Researcher: The target is a prealbumin-like fold domain-containing protein from Lactobacillales: KTGSVVLNKTDGDTGKTLAGAVFDLYKKNGTKIASGLTTDAKGQIKVNDLKPGDYYFVETAAPAGYELNDSKLNFTVELQTTAKVATVSATNAEKTGSVVLNKTDSD

The starting binder is a nanobody, numbered sequentially along its chain: QLQLVESGGGLVQAGGSLRLSCTASGSTKEMGWFRQGPGKEREFVASIYTADGETYYVDSVKGRFTISRDNAKNTLYLQMNSLKSEDTAVYYCAAIPLNSRGQRFHWGKGTRVTVSS

Predicted starting complex, target first:
């Protein structure tokens, strides 16, 4: 039996969905399951066919303009017959000083 | 494995327009464009969902870029108007295959867009 997970990625202040964040997925013991998983336009990463057990995501690249948050995001795929989807929430904070300082740029 | 072939990049003067194309060799759930400027991180530009045609854009291109798709040909387009120097980048077509286990984008080789002033 297998389960699935959805990671939902948003701006921690505004709640806006963030595409382009990159994550690796690991089993609890540190074995890498997948790399280069990228949030889509809805801010989501969905991974299917996971055996029951404990896992974590680690962000390896933040969306442009955001600070990396490489904290382990733990979740569990449970041993059940019902199609349950684990849910993980992740947020990024905008980089300090992100303003239009580079202006003249007609081009 | 899903193949993505981009075309349409080139050199263009600021304020000008270009249209990028990307043809996928198979069915997709979502197709889109990411870009990477010199010395910068790869960033999301725009995407379109295959099932319902819903589109998304990064704020910096809203109103200037239009993403569209010809479903019959598995071909994605990006119409880029009012180009600025900040739009200079390699543009990568990206797609999630219909039968994909997860949200793993497959990537094209990229097409270079240079916006000169």
């Amino acid at each position: 039996k297998t389960g699935s997970v959805v990671l939902n990625k948003t701006d921690g202040d505004t709640g806006k969905t963030l595409a382009g964040a990159v994550f690796d997925l690991y089993k609890k013991n540190g074995t890498k399951i997948a790399s280069g998983l990228t949030t889509d336009a809805k801010g989501q990463i969905k991974v299917n066919d996971l055996k029951p057990g404990d896992y974590y995501f680690v962000e390896t690249a933040a969306p442009a303009g955001y600070e990396l948050n490489d904290s382990k995001l733990n979740f569990t795929v449970e041993l059940q017959t019902t199609a349950k989807v684990a849910t993980v929430s992740a947020t990024n904070a905008e980089k300090t000083g992100s303003v239009v300082l580079n202006k003249t740029d007609s081009d | 494995q899903l193949q993505l072939v981009e075309s349409g990049g080139g050199l263009v003067q600021a304020g000008g327009s270009l249209r990028l194309s990307c043809t996928a060799s198979g069915s997709t759930k979502e197709m889109g464009w990411f870009r990477q400027g010199p010395g910068k991180e790869r960033e999301f530009v725009a995407s379109i969902y295959t099932a319902d045609g819903e589109t998304y854009y990064v704020d910096s291109v809203k109103g200037r870029f239009t993403i569209s798709r010809d479903n019959a040909k598995n071909t994605l387009y990006l119409q880029m108007n009012s180009l600025k120097s900040e739009d200079t980048a390699v543009y990568y077509c990206a797609a999630i295959p219909l039968n994909s286990r997860g949200q793993r984008f497959h990537w094209g080789k990229g097409t270079r867009v240079t916006v000169s002033s």

Modeller: All structures and outcomes here are computational predictions, judged at the interface rather than measured.

Researcher: The first trial is F105R in the binder. Would you keep it or drop it?

Modeller: The start has no reliable pose, so F105's contacts are unknown. Keep the mutation; predicted binding improves greatly. R105 rests against target T38 and hydrogen-bonds to it and to the T39 backbone, probably anchoring the binder through bonds a phenyl ring cannot make. This becomes the template, the best design so far, on which new mutations are made.

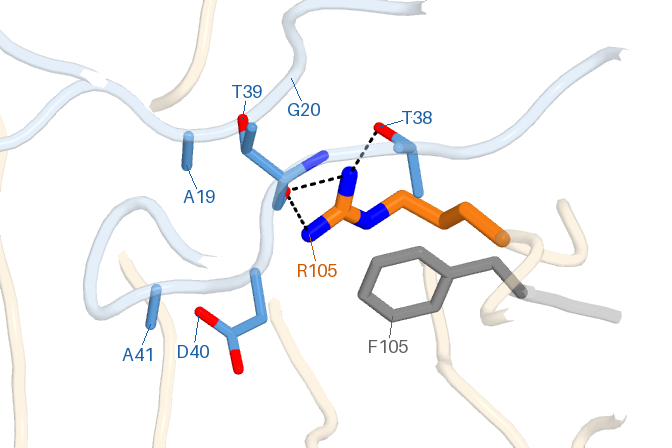
F105R near target T38 and T39, with the old side chain gray, the new one orange and target residues blue. Each close-up shows one of several predicted models, with close polar atoms joined by dashes; the description keeps to bonds found in a majority of the models.

Researcher: Binder E30 touches target D40, despite their like charges, and A41, whose backbone it hydrogen-bonds. Does E30F impair binding?

Modeller: Yes, predicted binding is severely impaired, and no dependable pose remains. Phenylalanine removes the charge conflict, but the lost hydrogen bond may matter more.

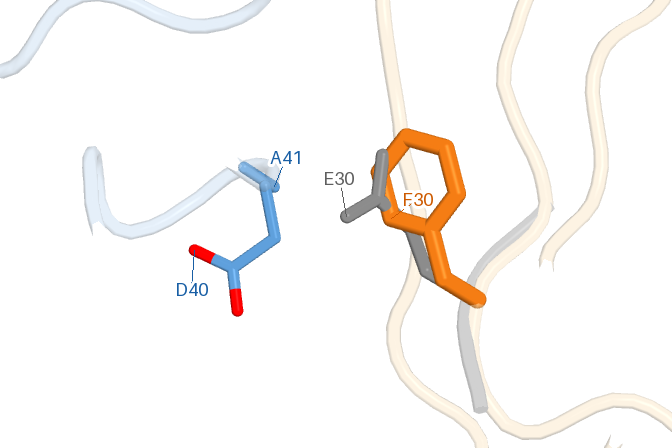
E30F laid onto the template's pose beside target D40 and A41.

Researcher: Binder Y49 lies against target K42. Is it true that Y49F would leave binding unaffected?

Modeller: No, predicted binding rises sharply. F49 contacts target D40, A41 and K42, while binder F44 replaces E30 in packing against A41. Without its hydroxyl, the ring probably fits this surface more closely. Y49F joins the template.

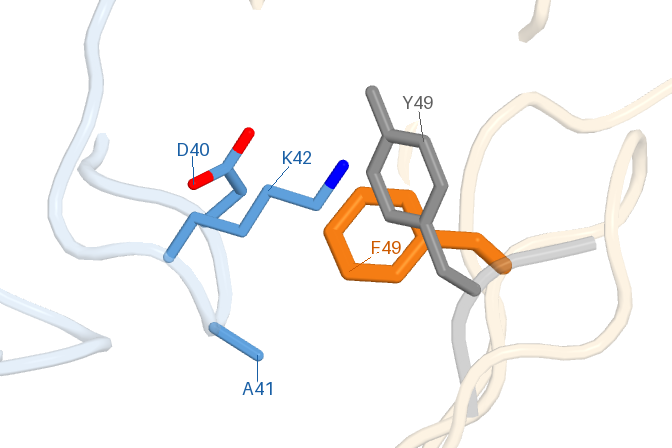
Y49F beside target D40, A41 and K42.

Researcher: Binder E30 still touches target D40 and bonds to the A41 backbone. By your best estimate, does E30K strengthen, weaken or preserve binding?

Modeller: It weakens it greatly, by this estimate, leaving no credible pose. Lysine should complement D40's charge, but it cannot accept a backbone hydrogen bond as glutamate can, which may explain the loss.

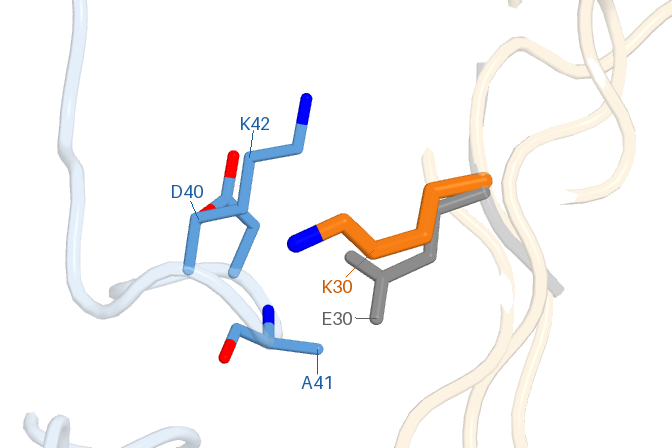
E30K laid onto the template's pose near target D40, A41 and K42.

Researcher: E30F comes up again, now alongside F49, replacing the same contacts with target D40 and A41. Keep it or drop it?

Modeller: Drop it; modelled binding suffers badly, and the pose is again uncertain. The improved packing at binder position 49 apparently cannot compensate for losing the glutamate.

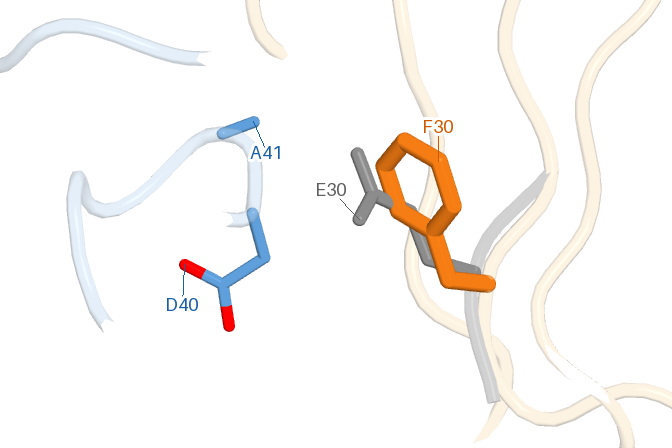
E30F overlaid on the F49 template's pose, with target D40 and A41.

Researcher: Binder Q103 pairs backbone to backbone with target T38, also hydrogen-bonds to the backbones of T38, Q44 and K46, and touches I45. Does Q103H impair binding?

Modeller: Yes, binding is predicted to suffer. H103 keeps the backbone pairing and the Q44 bond and touches target D40, I45 and K46, but loses the other bonds. Binder R101 gains bonds to the target's N48 backbone, apparently too little compensation. A rigid ring probably cannot match the reach of glutamine's amide.

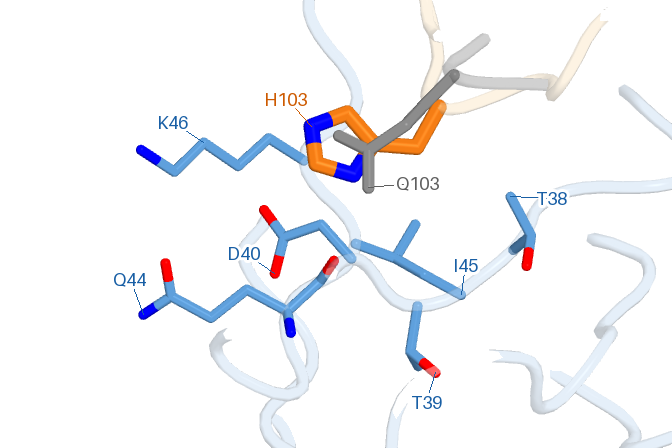
Q103H among target T38, D40, Q44, I45 and K46.

Researcher: Is it true that Q103L, replacing that same glutamine bonded to the target backbone, would leave binding unaffected?

Modeller: No, predicted binding drops steeply, with no trustworthy pose. Leucine is similar in size but its side chain cannot hydrogen-bond, suggesting that filling the space is not enough.

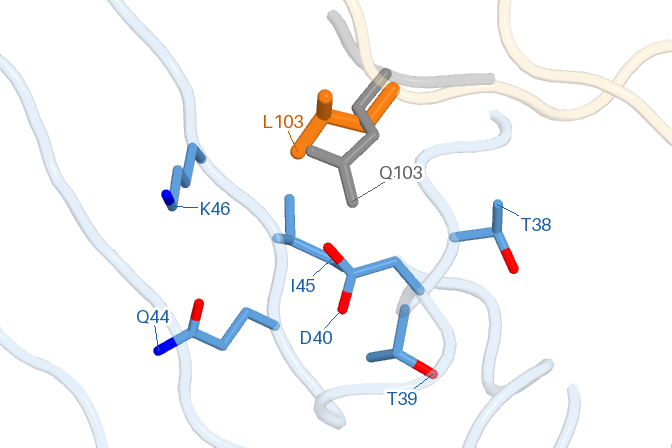
Q103L laid onto the template's pose near target T38, Q44 and K46.

Researcher: Q103P with R104L replaces both that glutamine and an arginine bonded to the target's S35 backbone. Does the pair strengthen, weaken or preserve binding?

Modeller: It weakens it greatly, by this estimate, and the binder cannot be placed reliably. Proline lacks both the side-chain amide and a backbone NH, making it a plausible cause, though this trial cannot separate the mutations.

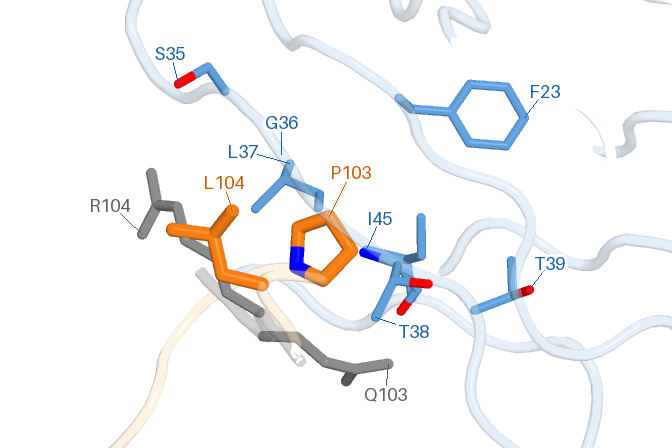
Q103P and R104L overlaid on the template's pose near target S35, T38 and I45.

Researcher: R104Y alone replaces the arginine bonded to target S35. Would you keep it?

Modeller: Drop it; predicted binding suffers heavily, and no convincing pose emerges. A stiff aromatic ring may fit poorly where flexible arginine reaches the strand's backbone.

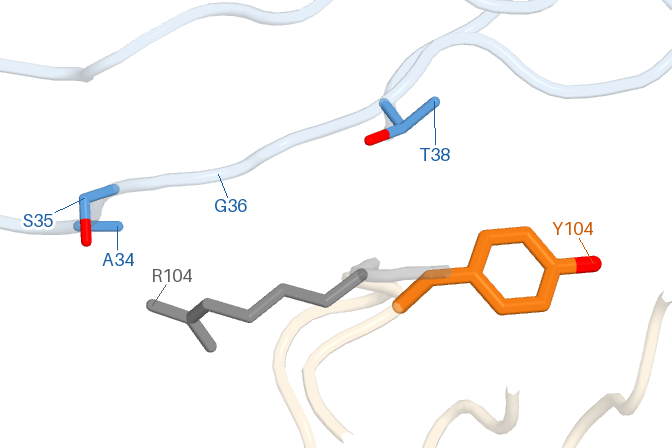
R104Y beside target A34, S35, G36 and T38.

Researcher: Binder Y56 rests on target A41 and K42. Does Y56H impair binding?

Modeller: Yes, severely in the prediction, which gives no reliable pose. The more polar histidine may be a poor partner for alanine's methyl group and lysine's hydrocarbon stem.

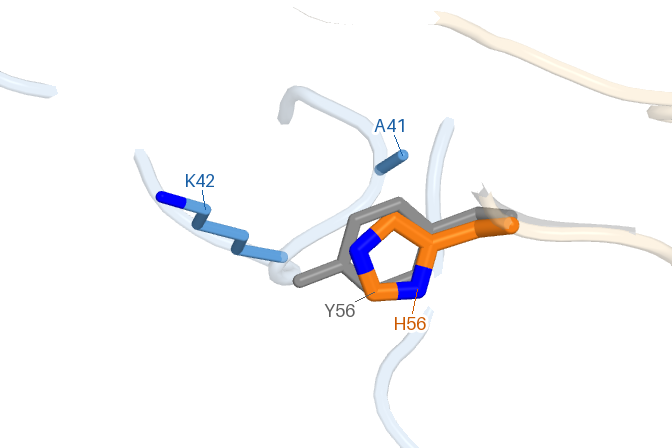
Y56H laid onto the template's pose beside target A41 and K42.

Researcher: Binder F49 covers target D40, A41 and K42, and binder R104 bonds to target S35. Would F49E with R104Y leave binding unaffected?

Modeller: No, computed binding falls sharply and the pose becomes uncertain. R104Y does that alone, so F49E's share is unknown, although a carboxylate beside D40 is likely unfavorable.

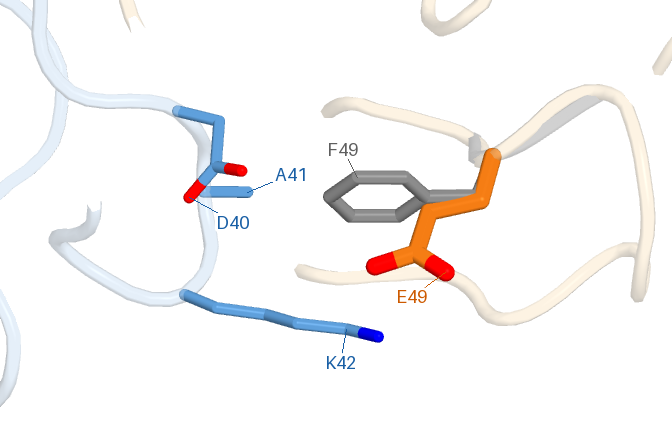
F49E from the double variant, overlaid on the template's pose near target D40, A41 and K42.

Researcher: Binder E54 forms a salt bridge with target K42, while binder R104 has its bond to target S35. What is your estimate for E54D with R104L?

Modeller: Binding weakens, by this estimate. The shorter D54 only grazes K42, which pairs with binder D52 instead. L104 trades the S35 bond for packing on target G36 and L37, and binder R105 loses its bond to target T38. Either mutation could be responsible.

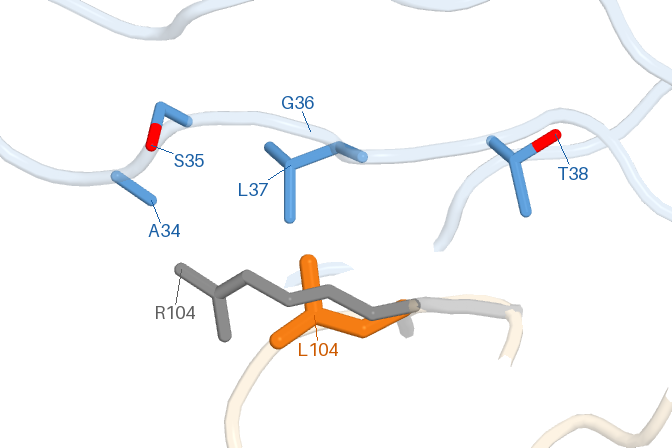
R104L from the double variant, beside target S35, G36 and L37.

Researcher: E54G alone changes that salt-bridge partner of target K42. Keep it or drop it?

Modeller: Drop it; expected binding suffers greatly, with no dependable pose. Glycine removes the charge and may also loosen the binder's loop.

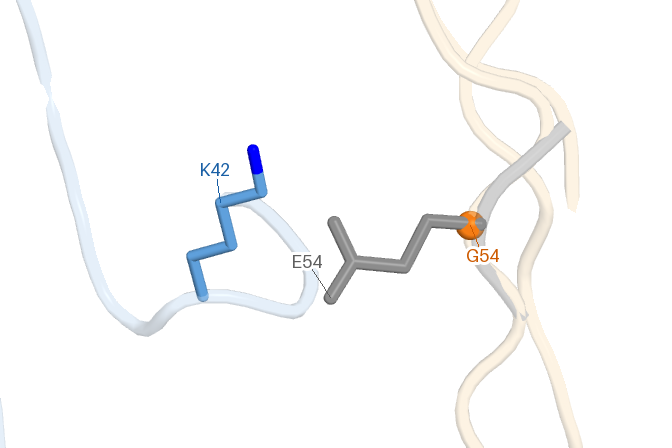
E54G laid onto the template's pose beside target K42.

Researcher: Binder G102 just brushes target L37, and binder R105 bonds to target T38 and T39. Does G102F with R105Y impair binding?

Modeller: No, it improves predicted binding. F102 lies across target I33, A34, L37 and V47, while Y105 makes a backbone hydrogen bond with T38 and touches D40. Binder R101 gains bonds to the target's N48 and D49 backbones, though binder Q103 loses its contacts with target I45 and K46. Covering the hydrophobic patch plausibly helps, but neither mutation is tested alone. Both join the template.

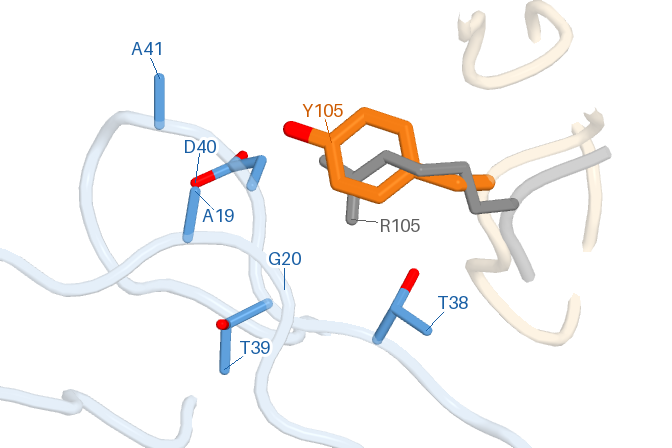
R105Y from the double variant, near target T38, T39 and D40.

Researcher: Binder F49 still sits against target D40, A41 and K42. Is it true that F49N would leave binding unaffected?

Modeller: No, modelled binding drops. N49 scarcely reaches K42, and binder R101 loses its bond to target N48. Asparagine is probably too small and polar to replace the ring.

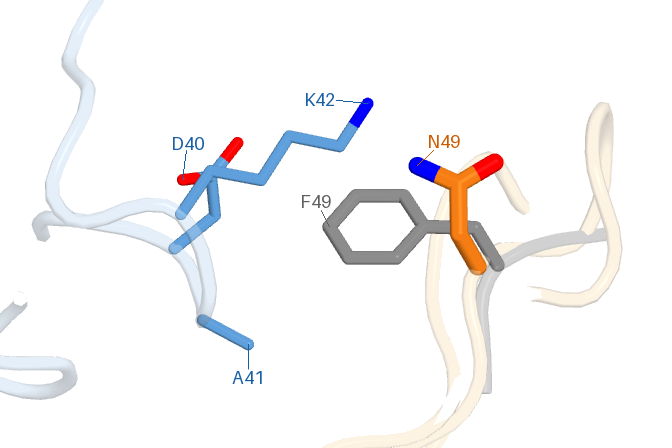
F49N beside target D40, A41 and K42.

Researcher: Binder E30 bonds to the target's A41 backbone near D40, which binder I96 touches. Does E30H with I96Y strengthen, weaken or preserve binding?

Modeller: It weakens it greatly, by this estimate. Both new rings touch D40, and Y96 bonds to the target's T38 backbone. However, the A41 bond disappears, along with binder K29's salt bridge to D40 and binder F49's packing on D40 and A41. The rings may crowd this region, though their effects cannot be separated.

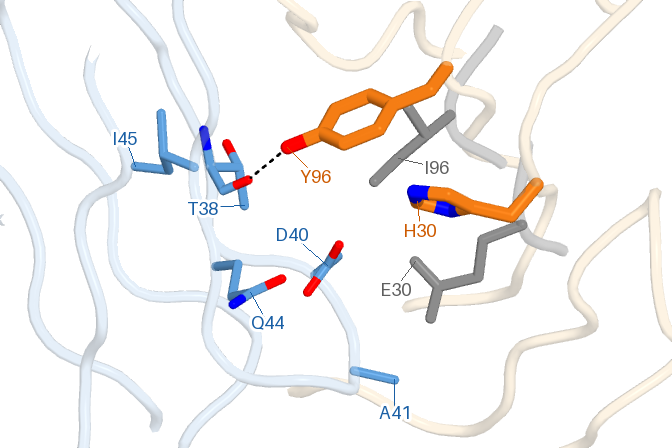
I96Y and E30H near target T38, D40 and A41.

Researcher: Binder R101 hydrogen-bonds to the backbones of target N48 and D49. Would you keep R101S?

Modeller: Drop it; predicted binding suffers. S101 makes no persistent contact with the target, probably because it is too short to reach that strand.

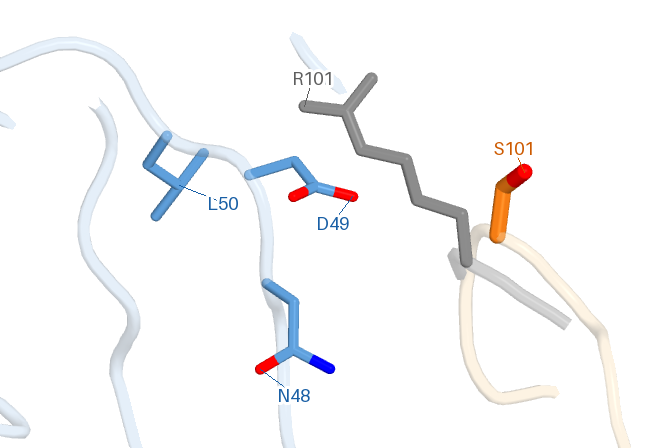
R101S near target N48, D49 and L50.

Researcher: Binder Y56 still contacts target A41 and K42. Does Y56V impair binding?

Modeller: No; predicted binding is left about intact. V56 touches only A41, against which binder E30 now also packs, and binder K29 loses its salt bridge to target D40. Given the histidine result, nonpolar contact with A41 may matter more than a ring. With no clear gain, the template keeps Y56.

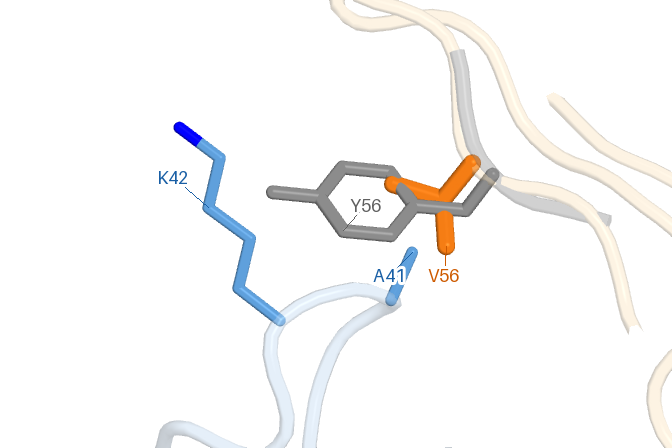
Y56V beside target A41 and K42.

Researcher: Binder S47 skims target A41, and binder F49 covers target D40 through K42. Would S47K with F49H leave binding unaffected?

Modeller: No, predicted binding drops a long way, with no credible pose. Lysine may crowd A41, and histidine may be too polar to replace phenylalanine, but neither is isolated here.

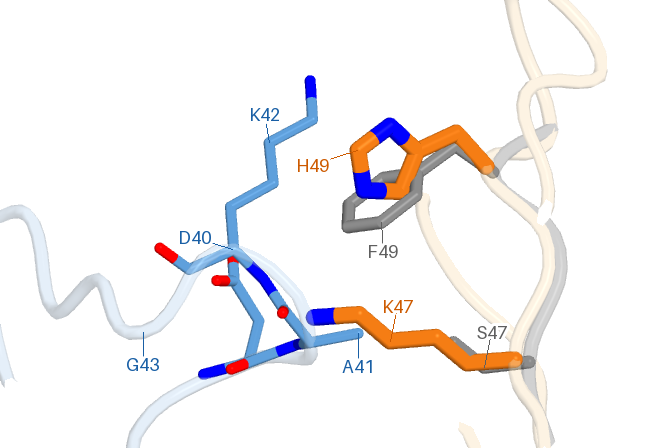
F49H and S47K laid onto the template's pose near target D40, A41 and K42.

Researcher: Which design ranks best overall?

Modeller: The one carrying Y49F, G102F and F105Y relative to the start. It ranks far above the start and has a confidently predicted interface: QLQLVESGGGLVQAGGSLRLSCTASGSTKEMGWFRQGPGKEREFVASIFTADGETYYVDSVKGRFTISRDNAKNTLYLQMNSLKSEDTAVYYCAAIPLNSRFQRYHWGKGTRVTVSS

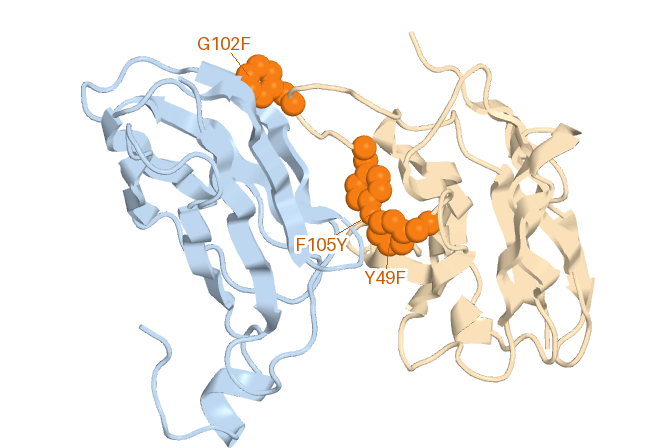
The final complex, with the target pale blue, the binder pale orange and side chains that differ from the start as orange spheres.

Researcher: What does this target want from a binder?

Modeller: Around target D40, A41 and K42, the predictions favor nonpolar packing flanked by specific polar contacts. On the binder, that means phenylalanine at 49, tyrosine or valine at 56, glutamate at 30 to bond with the A41 backbone, and glutamate at 54 to pair with K42.

Along the target's strands, they favor long side chains that hydrogen-bond to backbone: binder R101 to target N48 and D49, binder Q103 to target T38 and Q44, and binder R104 to target S35. Binder F102 on the hydrophobic patch and Y105 beside target T38 are favored as a pair.

They argue against polar replacements at binder position 49, histidine at 56, tyrosine at 104, truncating 54 or 101, and giving up the amide at 103. They also favor leaving binder E30 alone: despite the like charge nearby, every variant that replaces it ranks far lower.